# Minibinder replacements against an Erysipelotrichaceae pyridoxamine 5'-phosphate oxidase family protein

Target sequence: MEEIAAFFKKTGLFYIATIEDGKPRVRPFGNLMILQGAFFINTGRKKRFYAQIQQNPYVEICAFDKGTWYRVEAKVTEVDDEKIKEQIMEGDPFVKKNYAQQMENLVALRLDEVKAYRCQFNNAQCVYEQKD

Starting binder: SEEIERLRERVEDYRERVEENPEEFENEDEDGPSLKILVLMLLQASDDERLREAIKEAAEEVLEEHPAPDGPLDSAEAVLEFLDILEEKLDEAD

Here is the predicted structure of the unmutated complex.
Amino acid sequence: MEEIAAFFKKTGLFYIATIEDGKPRVRPFGNLMILQGAFFINTGRKKRFYAQIQQNPYVEICAFDKGTWYRVEAKVTEVDDEKIKEQIMEGDPFVKKNYAQQMENLVALRLDEVKAYRCQFNNAQCVYEQKD
Amino acid sequence: SEEIERLRERVEDYRERVEENPEEFENEDEDGPSLKILVLMLLQASDDERLREAIKEAAEEVLEEHPAPDGPLDSAEAVLEFLDILEEKLDEAD
């Protein structure tokens, strides 16, 4: 887990793919945290991303740096927990600025069923698999 | 320096884009461009610690100064303010 979080923090920017009506959608994200032993991302309740994962919670995440990229397969689960949301805001000043006065619109998403691959050239190596 | 000039060119390019297409930055329901993503893109492209610090300081100043009581920081105004502050810090670093 720590290796993956460190890589995503180093790149600062990564991309999350979702399904919308059978079609792929993708957009950049900037925050992946380890909270209470699980990976967390966040979104806004009004975002198309949130609507998409409500219909199909399976996502794939890609981050690239200097000839190496990670692919993370996951299922996202909304966690309606004020302490988790506070930790997310403490870790990201943009999220805090946007959501401190409207925390009900901040969506915390835990990654479940995680399988992560480190990819270079012609190979991909599974470096983490959550067995839950 | 070469790194400073490259960042100035990107700042100018982004300013032109924002001024020409402000509506791209004002839709809170879309997964479009945002101040946060712009800051992260600039940090990803910059290995020079002075430039990275300038980017972070400009972002911090916008977060402190720009009011967002009911809306996101995904406004054309917030992005332009960030770019103005960043340009000033690049002038000081040069």

Every structure and effect on binding here came from computation, not experiment.

## Trial 1: Asp29→Tyr, Lys36→His

Against the starting design, Asp29→Tyr with Lys36→His likely lost on binding. Loop position 29 gave up its backbone hydrogen bond to target Arg48. In helix 3, His36 still touched target Phe94 but lost lysine's Gly30 packing and Asp92 salt bridge, plausibly because histidine is shorter and mostly neutral.

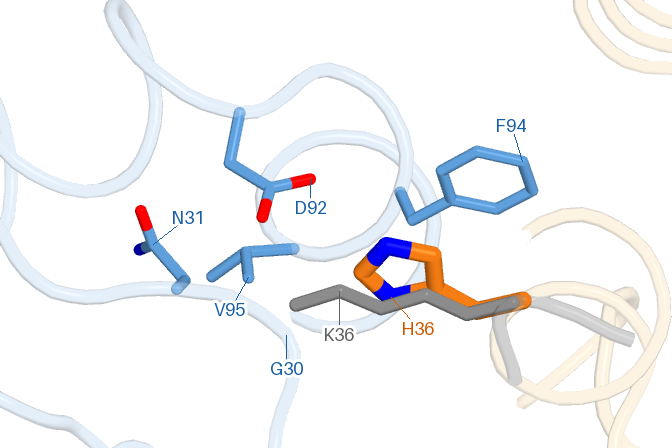
Lys36→His near target Gly30, Asp92 and Phe94, with the old side chain gray, the new one orange and target residues blue. These views use one predicted model apiece and draw its polar contacts as dashes; the discussion ignores those that don't recur across predictions.

## Trial 2: Glu28→Lys, Asp29→Asn, Leu73→Phe

Glu28→Lys, Asp29→Asn and Leu73→Phe left a weaker predicted binder. Positions 28 and 29 lost their backbone bonds to target Lys47 and Arg48, a basic patch that probably preferred the acids. In a later loop, Phe73 gained target Phe94 but dropped leucine's backbone bond to Asn98.

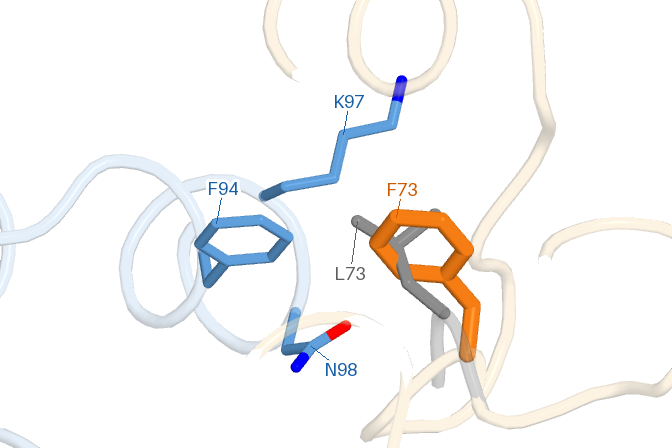
Leu73→Phe beside target Phe94, Lys97 and Asn98.

## Trial 3: Asp29→Glu, His66→Arg

With Asp29→Glu and His66→Arg, predicted binding improved, making this the incumbent. Both loop positions kept their backbone bonds, to target Arg48 and Lys97 respectively. The gains lay elsewhere, perhaps through a loop shift: binder Pro69 and Gly71 formed backbone bonds to target Gln102, and Leu73 packed against target Asn98.

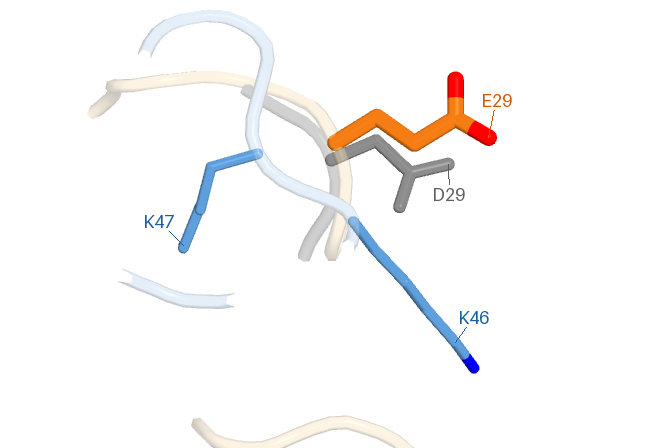
Asp29→Glu near target Lys46 and Lys47.

## Trial 4: Glu30→Gln, Pro67→Asn

Against the incumbent, Glu30→Gln with Pro67→Asn likely lost on binding. Gln30 gained a backbone bond to target Lys47, while position 67 lost a faint contact with Lys97. Both bonds to target Gln102 vanished, possibly because proline had stiffened the loop that made them.

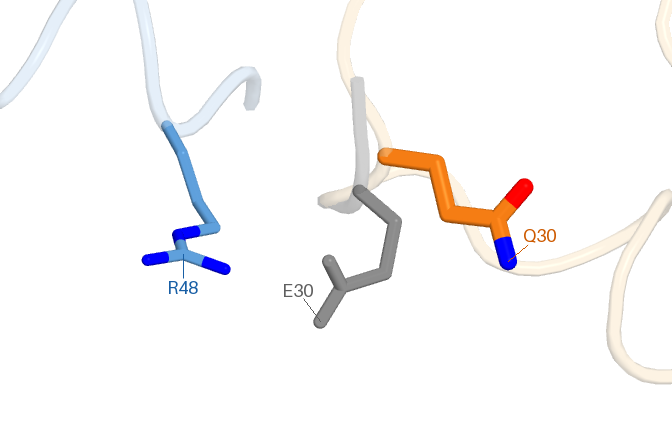
Glu30→Gln beside target Arg48.

## Trial 5: Glu29→Lys, Lys36→Arg

Glu29→Lys and Lys36→Arg weakened the binder in the model. Both kept their contacts, including the salt bridge to target Asp92, though binder Gly71 lost its bond to target Gln102. A positive charge near target Lys47 and Arg48 may have been unfavorable.

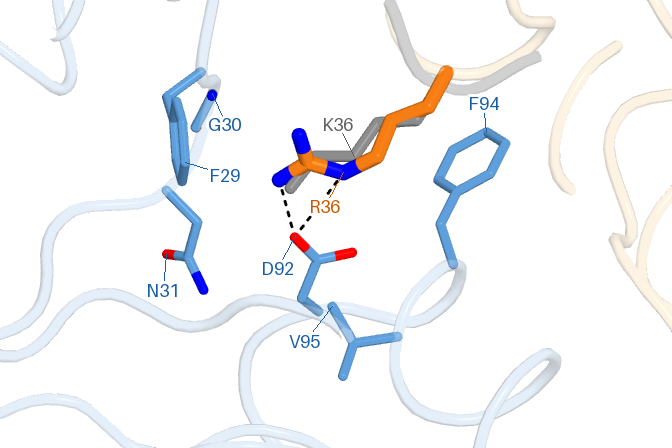
Lys36→Arg near target Gly30, Asp92 and Phe94.

## Trial 6: Ala59→Leu, Asp74→Thr

With Ala59→Leu and Asp74→Thr, predicted binding fell sharply, and no reliable complex emerged. Ala59 in helix 4 had only grazed target Phe94, as loop residue Asp74 had Asn98. Leucine may have crowded the site, but such light contacts explained little.

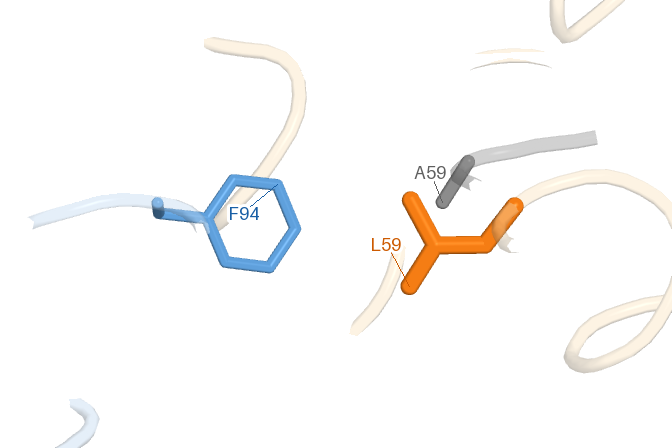
Ala59→Leu beside target Phe94.

## Trial 7: Glu30→Asp, Pro69→Ala

Glu30→Asp with Pro69→Ala likely lost to the incumbent. Asp30 engaged more than glutamate had, touching target Arg48 and bonding to the Phe49 backbone. Ala69, however, surrendered proline's packing against target Lys97 and Asn98 and its bond to Gln102, which may have outweighed that.

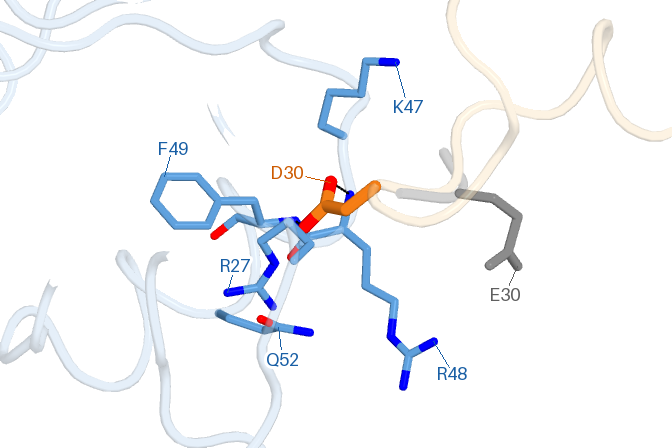
Glu30→Asp near target Lys47, Arg48 and Phe49, with the old binder laid onto the new pose.

## Trial 8: Glu65→Asn, Pro69→Glu, Leu73→Ile

Glu65→Asn, Pro69→Glu and Leu73→Ile gave a stronger predicted binder, the next incumbent. Position 65, in helix 4, stayed off the target, and Glu69 only brushed target Gln101, so Pro69 was not essential. Ile73 traded packing against target Asn98 and Tyr99 for Phe94 and Lys97, plus a backbone bond to Asn98. That may have compensated, as may binder Lys36's new bond to the target Gly30 backbone.

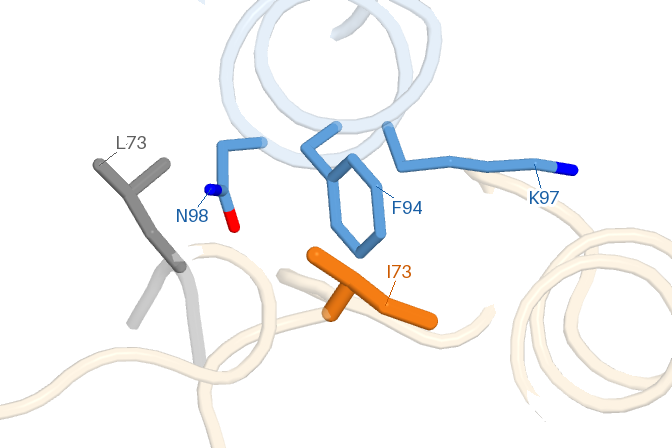
Leu73→Ile beside target Phe94, Lys97 and Asn98, with the old binder laid onto the new pose.

## Trial 9: Val39→Leu, Leu40→Phe, Ile73→Ser

With Val39→Leu, Leu40→Phe and Ile73→Ser, modelled binding weakened greatly. In helix 3, Leu39 met target Phe94 more fully, and Phe40 retained Gly12 and Leu13. Small, polar Ser73 lost isoleucine's packing and backbone bond, a plausible cost, though binder Asp31 and Ile37 also shed contacts.

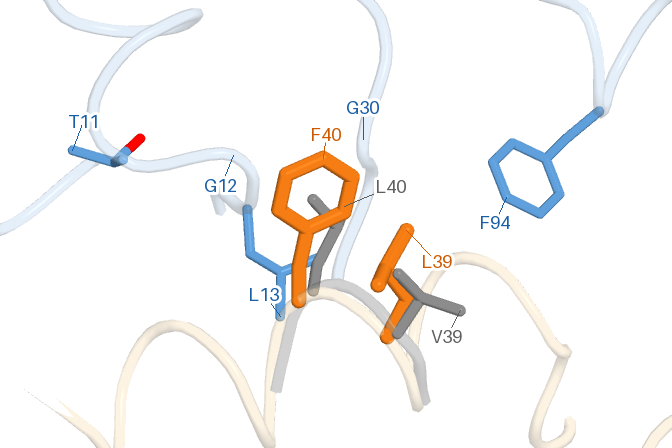
Val39→Leu and Leu40→Phe near target Gly12, Leu13 and Phe94.

## Trial 10: Lys36→Tyr, Leu40→Ser

Lys36→Tyr with Leu40→Ser likely lost by a wide margin. Tyr36 bonded to the backbones of target Gly12 and Gly30 but, being uncharged, could not keep the Asp92 salt bridge. Ser40 touched target Leu13 without reaching Gly12, presumably covering that nonpolar patch less well.

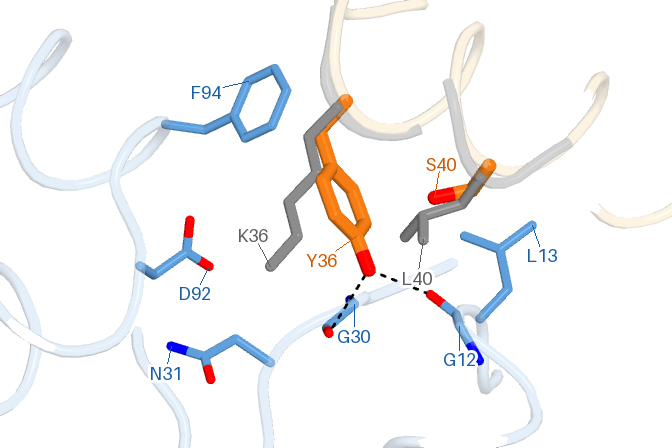
Lys36→Tyr and Leu40→Ser near target Gly12, Leu13, Gly30 and Asp92.

## Trial 11: Met41→Val, Gln44→Asn

Met41→Val and Gln44→Asn left an equally good predicted binder, and the incumbent stayed. Before and after, both helix 3 positions only skimmed target Leu13, with 44 also grazing Thr11. Shortening such peripheral side chains apparently cost little.

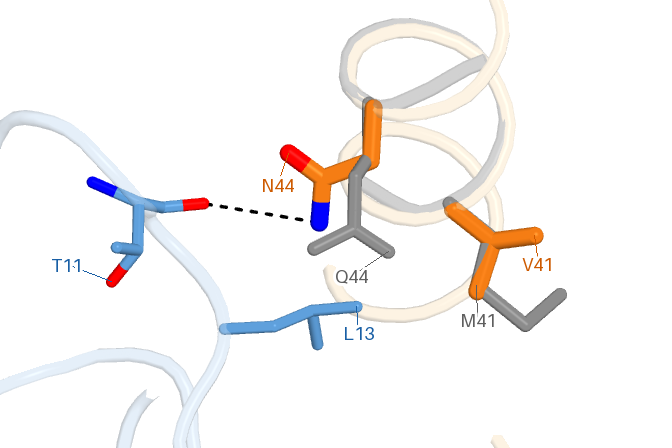
Met41→Val and Gln44→Asn near target Thr11 and Leu13.

## Trial 12: Gln44→Val, Leu63→Ala, Asp74→Gln

With Gln44→Val, Leu63→Ala and Asp74→Gln, predicted binding dropped steeply, leaving no trustworthy pose. Gln44 had been peripheral, but Leu63 in helix 4 had covered target Pro93, Phe94 and Lys97, a surface alanine could hardly fill. Asp74's hydrogen bonds to target Asn98 were also at stake.

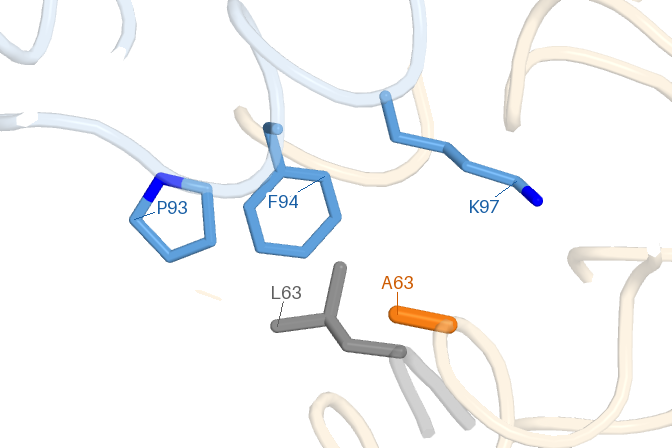
Leu63→Ala beside target Pro93, Phe94 and Lys97.

## Trial 13: Pro33→Lys, Leu86→Ala

Pro33→Lys with Leu86→Ala likely won on binding and became the incumbent. Neither loop position 33 nor position 86 in helix 5 steadily touched the target, before or after. Binder Val39 picked up packing against target Phe94 while Ile73 lost it, so the contacts did not explain the gain.

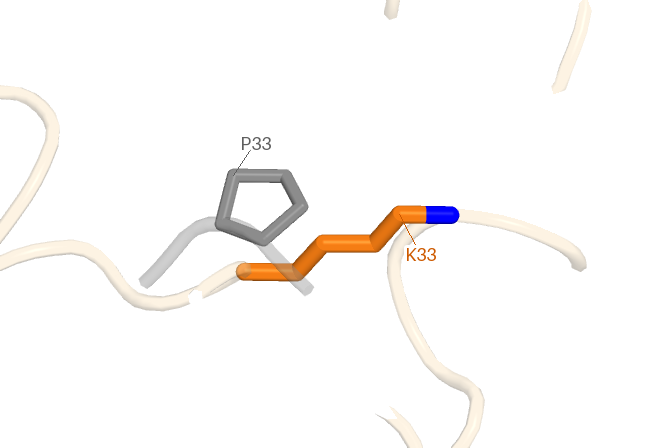
Pro33→Lys, with no target residue close enough to draw.

## Trial 14: Glu29→Gln, Ile37→Val

Glu29→Gln and Ile37→Val left a much weaker predicted binder. Ile37 in helix 3 had spanned target Leu13, Pro28 and Phe29; valine, one carbon smaller, reached only Pro28. Neutral Gln29 still bonded to target Arg48, but binder Glu28 and Glu30 lost their backbone bonds to Lys47, and Glu28 its Lys46 salt bridge.

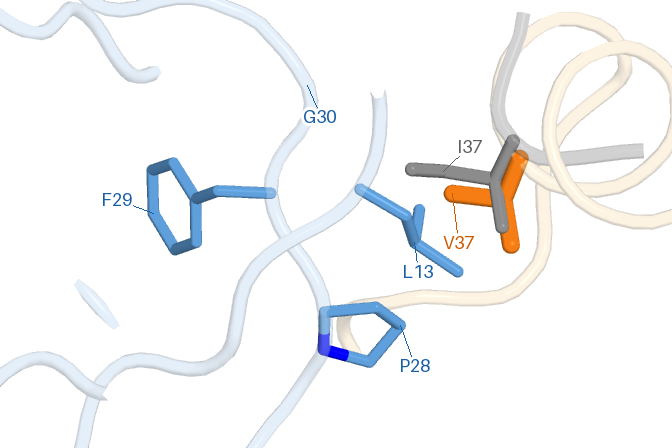
Ile37→Val near target Leu13, Pro28 and Phe29.

## Trial 15: Leu35→Glu, Ile73→Phe

With Leu35→Glu and Ile73→Phe, computed binding weakened drastically, and the binder could not be placed with confidence. Leu35 in helix 3 had rested against target Phe94, an unlikely partner for a carboxylate. Ile73 had lain against target Lys97, and phenylalanine there had already featured in one loss, though never alone.

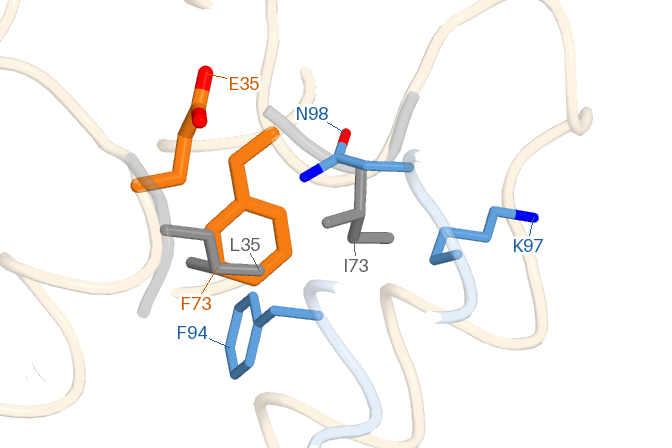
Leu35→Glu and Ile73→Phe near target Phe94, Lys97 and Asn98.

## Trial 16: Glu30→Ser, Asp74→Asn

Against the incumbent, Glu30→Ser with Asp74→Asn likely lost heavily. Ser30 forfeited a salt bridge to target Arg48 and a backbone bond to Lys47, while Asn74 lost the hydrogen bond to target Asn98. Both replacements removed acids facing a lysine- and arginine-rich surface, which probably mattered.

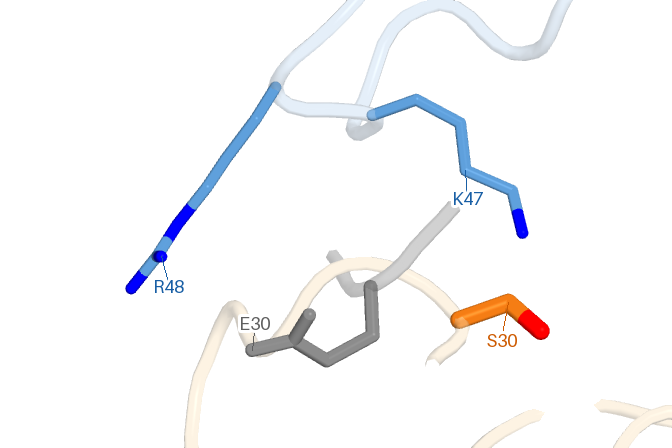
Glu30→Ser beside target Lys47 and Arg48.

## Trial 17: Glu28→Pro, Asp31→Glu

Glu28→Pro and Asp31→Glu left a far weaker predicted binder with no dependable pose. Proline could not supply Glu28's salt bridge to target Lys46 and may have distorted the loop. Asp31 had paired with target Arg27 and bonded to the Phe49 backbone, a geometry that longer glutamate may not have fitted.

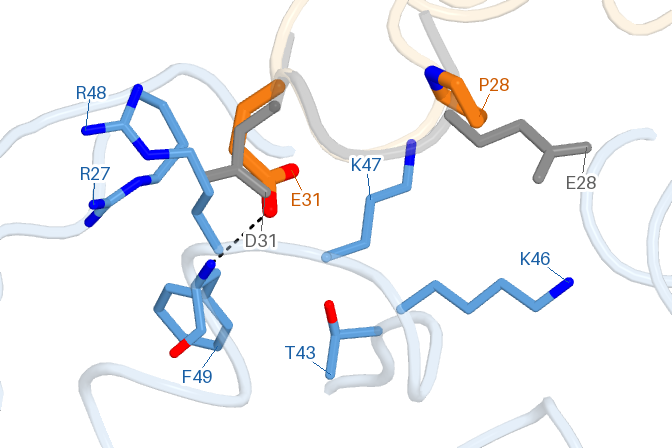
Glu28→Pro and Asp31→Glu near target Arg27, Lys46, Lys47 and Phe49.

## The final design and what the target wants

The best design came from trial 13 and carried Asp29→Glu, Pro33→Lys, Glu65→Asn, His66→Arg, Pro69→Glu, Leu73→Ile and Leu86→Ala. It was predicted to bind far better than the start, with a confidently modelled interface.

Final binder: SEEIERLRERVEDYRERVEENPEEFENEEEDGKSLKILVLMLLQASDDERLREAIKEAAEEVLENRPAEDGPIDSAEAVLEFLDIAEEKLDEAD

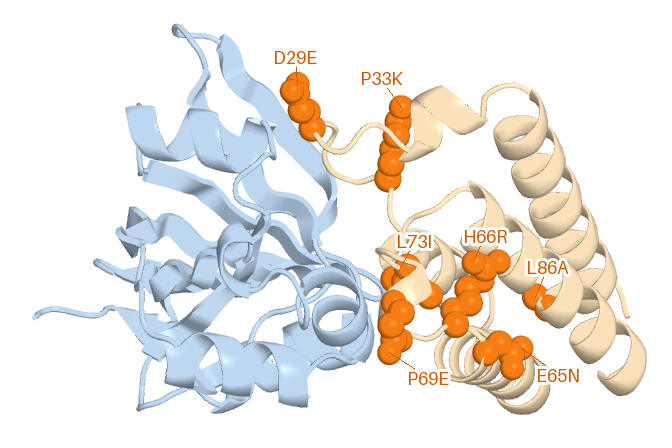
The final complex, with the target pale blue, the binder pale orange and side chains that differ from the start as orange spheres.

Replacements always came in groups, so individual preferences remained inferences. The predictions favored an acidic binder loop, Glu28, Glu29, Glu30 and Asp31, against target Arg27 and Lys46 through Phe49. They also favored binder Lys36 bridging to target Asp92 and bonding to the Gly30 backbone.

The favored nonpolar side chains were aliphatic: binder Ile37 and Leu40 at the target's Leu13 patch, Leu35, Val39 and Leu63 around target Phe94, and Ile73 against target Lys97. Backbone bonds from binder positions 63, 66 and 73, plus a hydrogen bond from Asp74, held target Lys97 and Asn98. Binder positions 41 and 44 tolerated modest shortening.

The predictions argued against removing the loop's negative charges, replacing Lys36 or Asp74, adding bulk at 59 or 73, and putting smaller or polar side chains at 35, 37, 40, 63 or 73.